# Side-chain requirements for a nanobody against a Chryseobacterium Zn-ribbon protein

The target is a putative nucleic acid-binding Zn-ribbon protein from Chryseobacterium, and the sequence used may represent only one domain. The site is helical and mixes hydrophobic side chains with polar and charged ones. The binder is a 114-residue nanobody, and both chains are numbered sequentially, without an antibody numbering scheme.

Target sequence: MKNHYFAGIFGVSLLFFSLNAKAQMQDVTAMTQQRDVLKLHTELMDRQISLEKEKQNNAKILGKTEGLNSQSERKTDKFSSSDPDSTAKDAKKTAKLLKQTESANRELDKSNNRIANIEGEIKKLQVKLEKLRYTVDIKEK

Starting nanobody: QVQLVESGGGLVQAEGSLRLSCLVSGDIRRLRNVGWYRQAPGKQREFVARIISEITKFYADSVRGRFTISKDNSKKTLYLQMGSLQPEDTAVYYCRLSGSRFYWGQGTQVTVSS

Predicted structure:
Amino acid sequence: MKNHYFAGIFGVSLLFFSLNAKAQMQDVTAMTQQRDVLKLHTELMDRQISLEKEKQNNAKILGKTEGLNSQSERKTDKFSSSDPDSTAKDAKKTAKLLKQTESANRELDKSNNRIANIEGEIKKLQVKLEKLRYTVDIKEK
Amino acid sequence: QVQLVESGGGLVQAEGSLRLSCLVSGDIRRLRNVGWYRQAPGKQREFVARIISEITKFYADSVRGRFTISKDNSKKTLYLQMGSLQPEDTAVYYCRLSGSRFYWGQGTQVTVSS
């Protein structure tokens, strides 16, 4: 009689402690996984912000590059040799302008490459986030 | 040598659609930093759209939501799908490629009647 009563109370208390311990372990695991998901979302947001900043920079570089390409087109179309000294000065200025134009086009290409790199980082973070969410979903089931 | 040939222009009624194509020929491995510009009579050439990737595209505010730029690197072809066309979209449309300098096509006329 005493053992069955103590066993019943002890069994309920032990089950209660076991359930609470498992619930707290699952809460810590779930909280840790949620933190890791939030960190990945924060990293993803940072990369998305960087992408938008580089897109704005890219548009600014393009505006400069458009100006230089237009000037280069006009200069090369209207080059003249009516005065040897003036013509030599004009040829030197035209060569400098063409070099500046090529440099601006290279800056644009570098910005395009930075955009491609940021896009690659975003894709990697999205894949990592998908894998982590899938793992959480399997554990929760 | 790089050549750009536009096609697909024509006359269309307001609210209509057109698809422009630009075939790039020459020693070009990929279509990066390509775009569309347009010039209406008496106006300066203006930016319409450009594409770096399928994720990163740029549009002028006047065409955003109506026009879609795309490319096919294997066909070396740039596209502009133009929807909800308005008379103000009437212009010669030019394809542009950037390399050591800008390369331009000859243009294709788009005329939108009211």
């Amino acid at each position: 009689m005493k053992n069955h009563y103590f066993a019943g109370i002890f069994g309920v208390s032990l089950l209660f402690f076991s359930l609470n311990a498992k619930a707290q372990m699952q809460d810590v695991t779930a909280m840790t996984q949620q933190r890791d998901v939030l960190k990945l979302h924060t990293e993803l947001m940072d990369r998305q912000i960087s992408l938008e900043k580089e897109k704005q920079n890219n548009a600014k570089i393009l505006g400069k590059t458009e100006g230089l390409n237009s000037q280069s087109e006009r200069k090369t179309d209207k080059f003249s040799s009516s005065d040897p000294d003036s013509t030599a000065k004009d040829a030197k200025k035209t060569a400098k302008l063409l070099k500046q134009t090529e440099s601006a086009n290279r800056e644009l290409d570098k910005s395009n490459n930075r955009i491609a790199n940021i896009e690659g980082e975003i894709k990697k973070l999205q894949v990592k986030l998908e894998k982590l969410r899938y793992t959480v979903d399997i554990k929760e089931k | 040598q790089v050549q750009l040939v536009e096609s697909g222009g024509g006359l269309v009624q307001a609210e209509g659609s057109l698809r422009l194509s630009c075939l790039v020929s020459g020693d070009i491995r990929r279509l990066r930093n390509v775009g569309w510009y347009r010039q209406a009579p008496g106006k300066q050439r203006e930016f319409v759209a450009r594409i770096i990737s399928e994720i990163t595209k740029f549009y002028a505010d006047s065409v955003r939501g109506r026009f879609t730029i795309s490319k096919d690197n294997s066909k070396k072809t740039l596209y502009l799908q133009m929807g909800s066309l308005q008379p103000e979209d009437t212009a010669v449309y030019y394809c542009r490629l950037s390399g050591s300098r800008f390369y331009w096509g000859q243009g294709t006329q788009v005329t939108v009647s009211s």

All structures and outcomes described here are computed, and none is measured. Each trial edits the reference, meaning the best design so far, and is compared with it. Edited residues always belong to the binder.

## Trial 1. Positions 52, 58 and 99

Changing isoleucine 52 to valine, phenylalanine 58 to tryptophan and glycine 99 to arginine is predicted to be harmless but brings no gain, so the reference stays. In CDR2, the shorter Val52 loosens its contact with target Ile115, while Trp58 lies against target Lys55 and Asn58 as phenylalanine does. Position 99, in CDR3, only grazes target Asn105 with either residue.

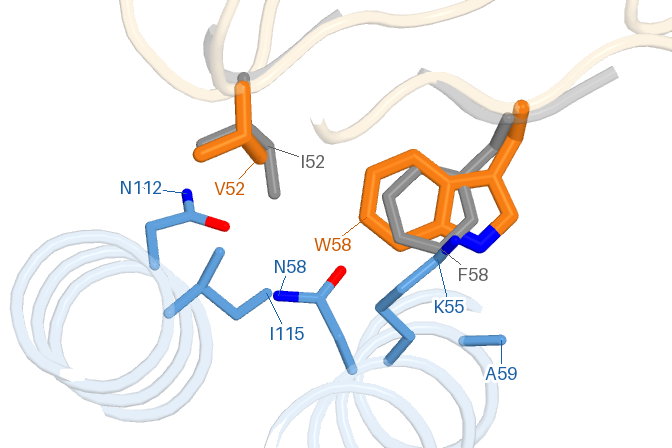
Trp58 and Val52 with target Lys55, Asn58 and Ile115, with old side chains in gray, new ones in orange and target residues in blue. Throughout, dashed lines are the polar contacts of just the one model drawn; the description keeps to bonds found in a majority of the models.

## Trial 2. Positions 32 and 55

Arginine 32 to tyrosine, with isoleucine 55 to glutamate, is predicted to be harmful. In CDR1, Tyr32 rests on target Asn112 and Ala116 but loses arginine's hydrogen bond to Asn113. Glu55 forms a salt bridge with target Lys123, yet replaces packing against target Glu119 with a nearby like charge. Repulsion and the missing bond may both contribute.

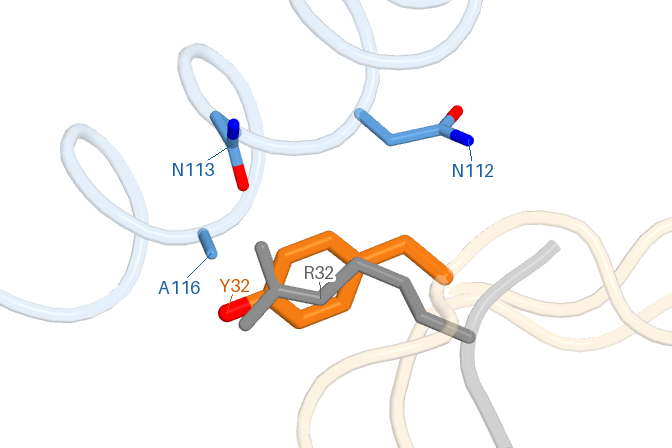
Arginine 32 to tyrosine, with target Asn112, Asn113 and Ala116.

## Trial 3. Positions 53 and 99

Serine 53 to valine and glycine 99 to glutamine are together predicted to be very harmful, and no reliable complex emerges. Ser53 hydrogen-bonds to target Glu119, whereas valine has no hydroxyl and adds branched bulk. Crowding is possible, though the effect of Gln99 cannot be separated.

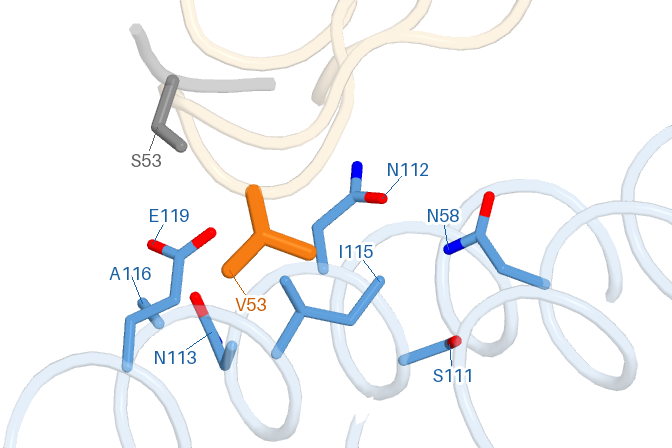
Serine 53 to valine, overlaid on the reference pose near target Ala116 and Glu119.

## Trial 4. Positions 99 and 102

The pairing of glycine 99 to threonine with phenylalanine 102 to asparagine is predicted to be harmful. In CDR3, Phe102 covers target Thr65, Glu66 and Asn69 and bonds to Asn69 through its backbone. The smaller Asn102 keeps only packing against Asn69. Since position 99 remains peripheral, losing the ring is the likelier cause.

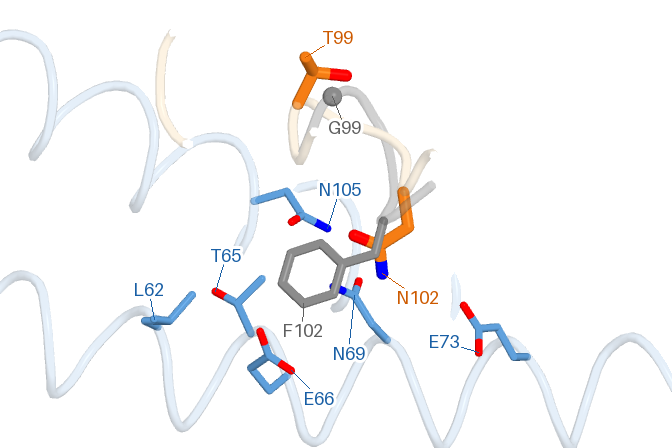
Asn102 and Thr99 with target Thr65, Glu66, Asn69 and Asn105.

## Trial 5. Positions 58, 99 and 100

Phenylalanine 58 to isoleucine, glycine 99 to asparagine and serine 100 to threonine are predicted to be strongly harmful. Ile58 gives up the ring's contact with target Asn58 and scarcely reaches Lys55. Thr100 meets target Glu102 but loses the backbone hydrogen bond to Asn105, which Asn99 only brushes. Two attachments thus weaken at once.

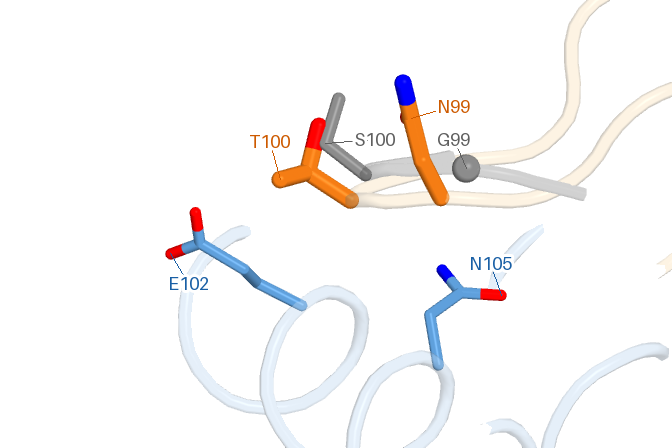
Thr100 and Asn99 with target Glu102 and Asn105.

## Trial 6. Positions 33, 34 and 100

Asparagine 33 to aspartate, valine 34 to alanine and serine 100 to glycine are predicted to be helpful, and all three enter the reference. Where Asn33 hardly meets the target, Asp33 lies against target Asn112 and hydrogen-bonds to it, a natural pairing of carboxylate and amide. The backbone bond at position 100 moves from target Asn105 to Asp109, perhaps aided by glycine's flexibility. Position 34 makes no lasting contact, and no single edit can be credited.

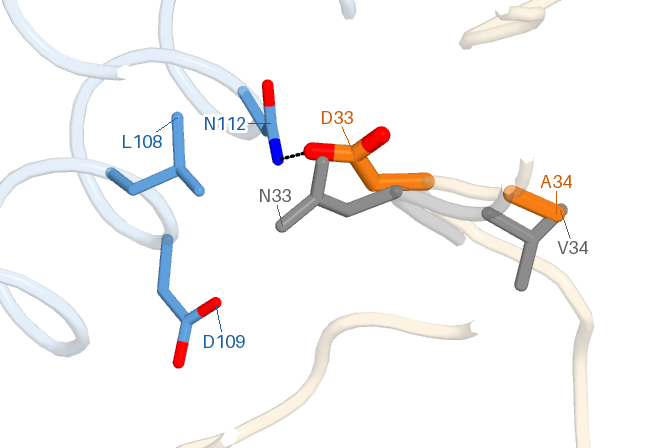
Asp33 and Ala34 with target Leu108, Asp109 and Asn112.

## Trial 7. Positions 53 and 58

Serine 53 to arginine, combined with phenylalanine 58 to aspartate, is predicted to be severely harmful, leaving the binder's placement uncertain. Arginine could in principle pair with target Glu119 but may be too large here. Aspartate likewise complements the charge of target Lys55, yet lacks a ring to lie along its hydrocarbon stem.

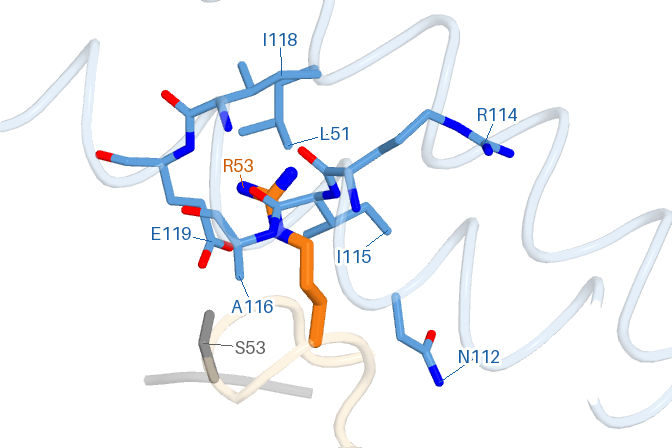
Serine 53 to arginine, superimposed on the reference pose near target Ile115, Ala116 and Glu119.

## Trial 8. Positions 29, 53 and 99

Arginine 29 to threonine, serine 53 to glycine and glycine 99 to arginine are predicted to be helpful, giving a new reference. Gly53 gives up serine's bond to target Glu119, but the backbone of binder Glu54 gains one, and binder Arg32 and Ile52 gain contact with target Asn112. Position 29 stays clear of the target, and position 99 still only skims Asp109. A closer fit of CDR2 is a plausible explanation, consistent with the trials of larger residues at position 53.

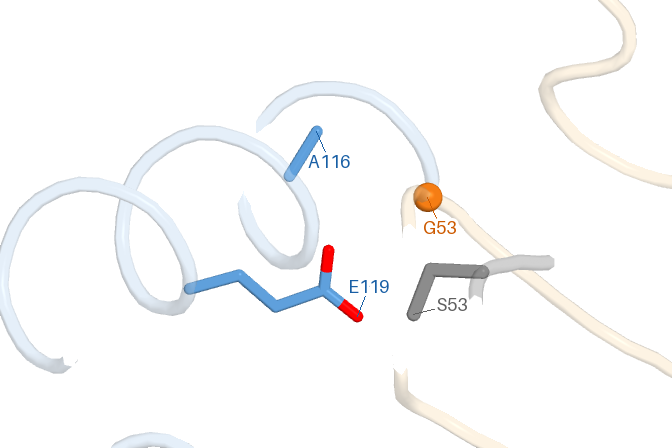
Serine 53 to glycine, with target Ala116 and Glu119.

## Trial 9. Positions 33, 57 and 100

Together, aspartate 33 to tryptophan, lysine 57 to leucine and glycine 100 to arginine are predicted to be very harmful, with no dependable binding arrangement. Lys57 makes only slight contact with target Lys55. The other edits put large side chains where Asp33 and Gly100 bond to target Asn112 and Asp109, which may obstruct both interactions.

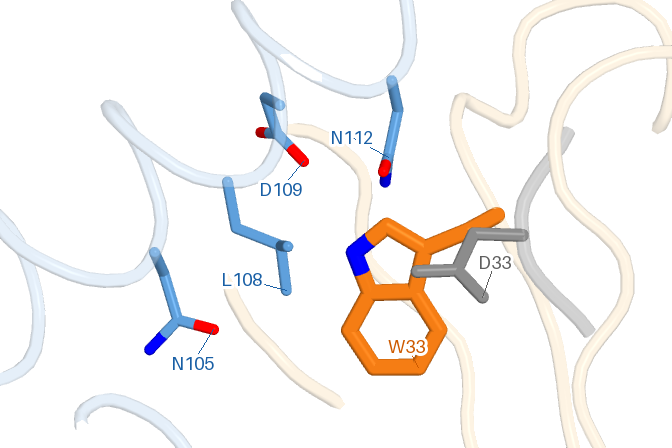
Aspartate 33 to tryptophan, with target Leu108, Asp109 and Asn112.

## Trial 10. Positions 50, 55 and 100

Arginine 50 to asparagine, isoleucine 55 to lysine and glycine 100 to serine are predicted to be highly harmful, and the complex cannot be modelled with confidence. Arg50 hydrogen-bonds to target Asn58 and leans on Leu62, a dual role for which asparagine may be too short. The other edits alter residues whose backbones bond to target Glu119 and Asp109, so the cause is unresolved.

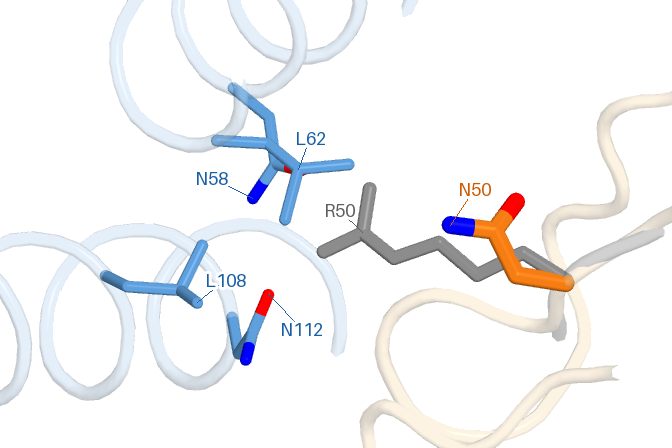
Arginine 50 to asparagine, placed on the reference pose near target Asn58 and Leu62.

## Trial 11. Positions 56 and 96

Changing threonine 56 to methionine and arginine 96 to phenylalanine is predicted to be strongly harmful and yields no trustworthy structure. Thr56 fits against target Lys55 and Ile115 and bonds to Glu119 through both backbone and hydroxyl. Arg96, in CDR3, forms a salt bridge with target Glu66. The hydrophobic replacements supply neither the hydroxyl nor the charge, which probably matters.

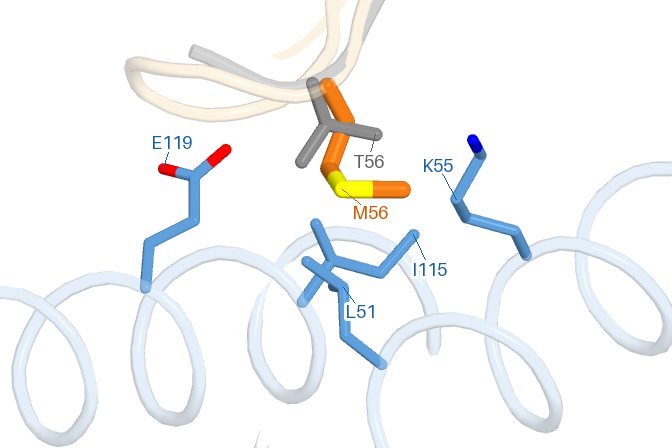
Threonine 56 to methionine, overlaid on the reference pose near target Lys55, Ile115 and Glu119.

## Trial 12. Positions 52 and 101

Isoleucine 52 to valine, with arginine 101 to methionine, is predicted to be helpful, and both edits are carried forward. Val52 preserves the contacts with target Asn112 and Ile115, position 101 remains marginal to target Asn105, and binder Arg32 loses its packing against Asn112. These contacts do not explain the gain.

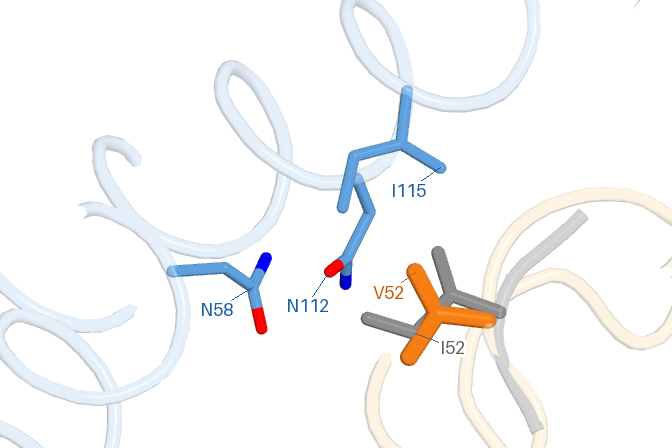
Isoleucine 52 to valine, with target Asn112 and Ile115.

## Trial 13. Positions 32, 58 and 102

Arginine 32 to tyrosine, phenylalanine 58 to aspartate and phenylalanine 102 to threonine are predicted to be very harmful. Tyr32 keeps contact with target Ala116 but loses the bond to Asn113, and Asp58 hardly reaches target Lys55. Thr102 trades broad coverage of target Thr65, Glu66, Asn69 and Leu108 for a hydrogen bond to Asn69. Binder Thr56 also slips off target Ile115, suggesting a widely loosened interface.

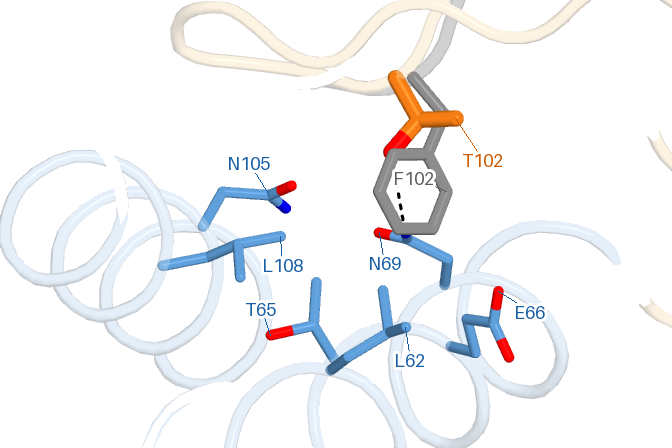
Phenylalanine 102 to threonine, with target Thr65, Glu66, Asn69 and Leu108.

## Trial 14. Positions 33 and 101

Aspartate 33 to methionine and methionine 101 to leucine are predicted to be severely harmful, with no credible placement on the target. The edit at 101 is conservative and lies at the interface's edge. Suspicion therefore falls on Met33, which is longer than aspartate and poorly suited to hydrogen bonding with target Asn112.

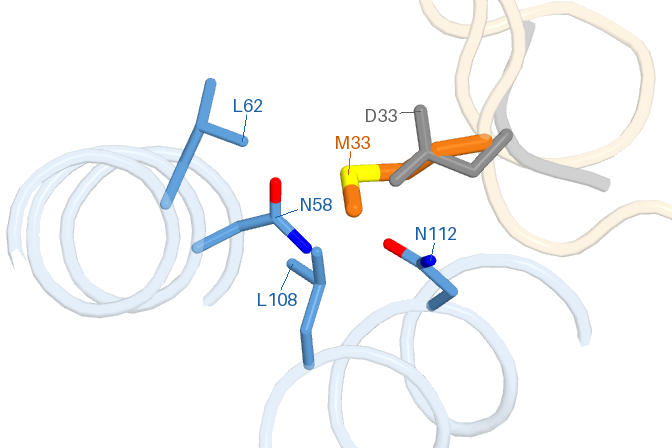
Aspartate 33 to methionine, superimposed on the reference pose near target Leu108 and Asn112.

## Trial 15. Positions 32, 52 and 53

The combination of arginine 32 to tyrosine, valine 52 to aspartate and glycine 53 to arginine is predicted to be highly harmful, and the geometry of the complex is uncertain. In the reference pose, Asp52 would press a charge against the hydrophobic target Ile115. Arg53 would fill a space that seems tight, and Tyr32 may again forfeit the bond to target Asn113.

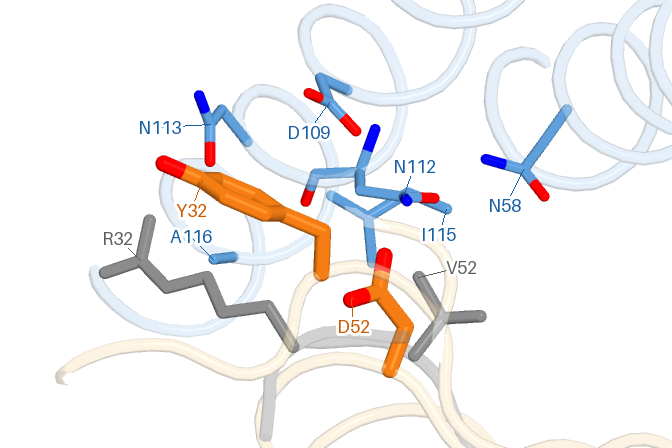
Asp52 and Tyr32, placed on the reference pose near target Asn112, Asn113 and Ile115.

## Trial 16. Positions 50, 56 and 99

Arginine 50 to serine, threonine 56 to isoleucine and arginine 99 to valine are predicted to be strongly harmful, again without a reliable structure. Serine probably cannot span target Asn58 and Leu62. Isoleucine retains threonine's branching but lacks its hydroxyl for target Glu119. Position 99 has little contact to lose.

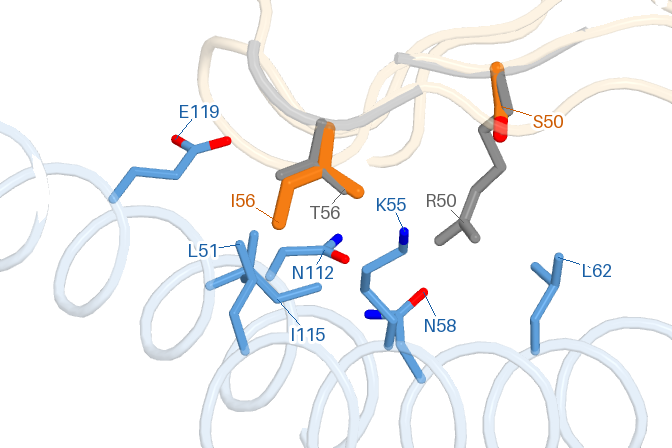
Ile56 and Ser50, overlaid on the reference pose near target Asn58, Leu62 and Glu119.

## Trial 17. Positions 32 and 58

Arginine 32 to asparagine, with phenylalanine 58 to tyrosine, is predicted to be harmless, though no better, and the reference is retained. Asn32 keeps the bond to target Asn113 while losing contact with Ala116. Tyr58 stays against target Lys55 and bonds to its backbone, and the backbone of binder Lys57 gains a bond to the same residue. Binder Phe102 loses target Leu108, so gains and losses may cancel.

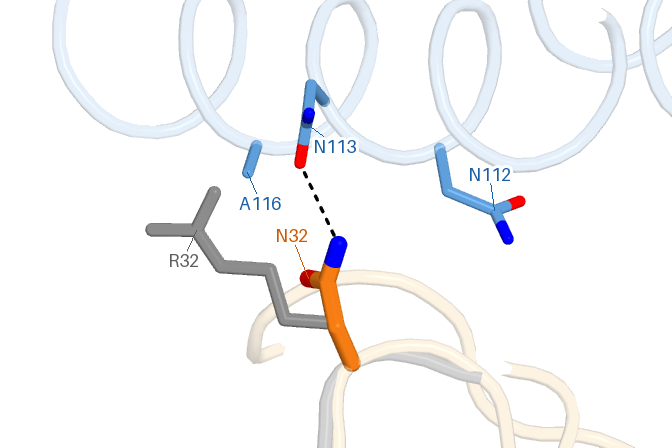
Arginine 32 to asparagine, with target Asn112, Asn113 and Ala116.

## Trial 18. Positions 55, 58 and 102

Isoleucine 55 to lysine, phenylalanine 58 to tyrosine and phenylalanine 102 to asparagine are predicted to be harmful. Binder Lys55 keeps its backbone bond to target Glu119 but loses the packing and forms no salt bridge. Tyr58 and binder Lys57 again bond to target Lys55. Asn102 only brushes target Asn69, and binder Arg96 loses its salt bridge with Glu66. Since Tyr58 is tolerated in trial 17, the other two edits are the likelier causes.

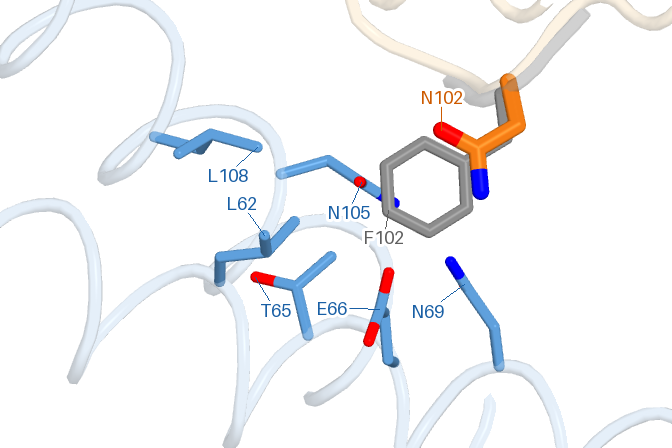
Phenylalanine 102 to asparagine, with target Thr65, Glu66, Asn69 and Leu108.

## The final design and what the target favors

The best design is the reference from trial 12, which is predicted to bind far better than the start and has a confidently modelled interface. It carries Thr29, Asp33, Ala34, Val52, Gly53, Arg99, Gly100 and Met101.

Final nanobody: QVQLVESGGGLVQAEGSLRLSCLVSGDITRLRDAGWYRQAPGKQREFVARIVGEITKFYADSVRGRFTISKDNSKKTLYLQMGSLQPEDTAVYYCRLSRGMFYWGQGTQVTVSS

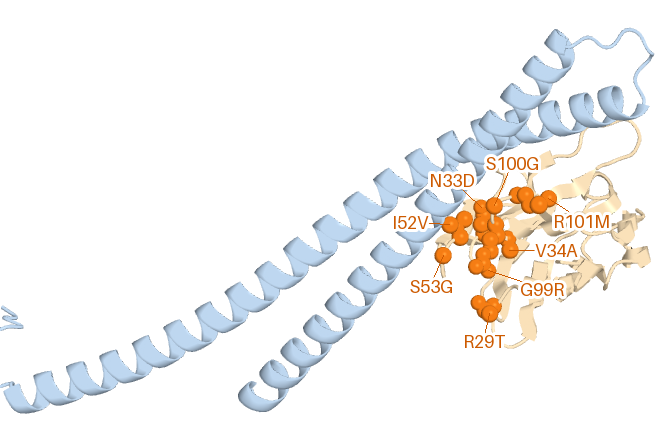
The final complex, with the target in pale blue, the binder in pale orange and side chains that differ from the start as orange spheres.

Because the edits come in groups, preferences at single positions are inferences. The predictions favor two aromatic residues on the binder: Phe102 across target Thr65, Glu66, Asn69 and Leu108, and phenylalanine, tyrosine or tryptophan at 58 against target Lys55. Aliphatic residues suit position 52, against target Ile115, and position 55, alongside Glu119.

The favored polar contacts join binder Arg32 or Asn32 to target Asn113, Asp33 to Asn112, Arg50 to Asn58, and Thr56 to Glu119. Binder Arg96 and the unedited framework residue Tyr37 both engage target Glu66. Glycine appears to suit positions 53 and 100, where the binder's nearby backbone bonds to target Glu119 and Asp109.

The predictions argue against bulk at 33, 53 and 100, charge at 52 and 55, shortening Arg50, removing the hydroxyl at 56 or the charge at 96, and replacing either aromatic ring with a smaller side chain.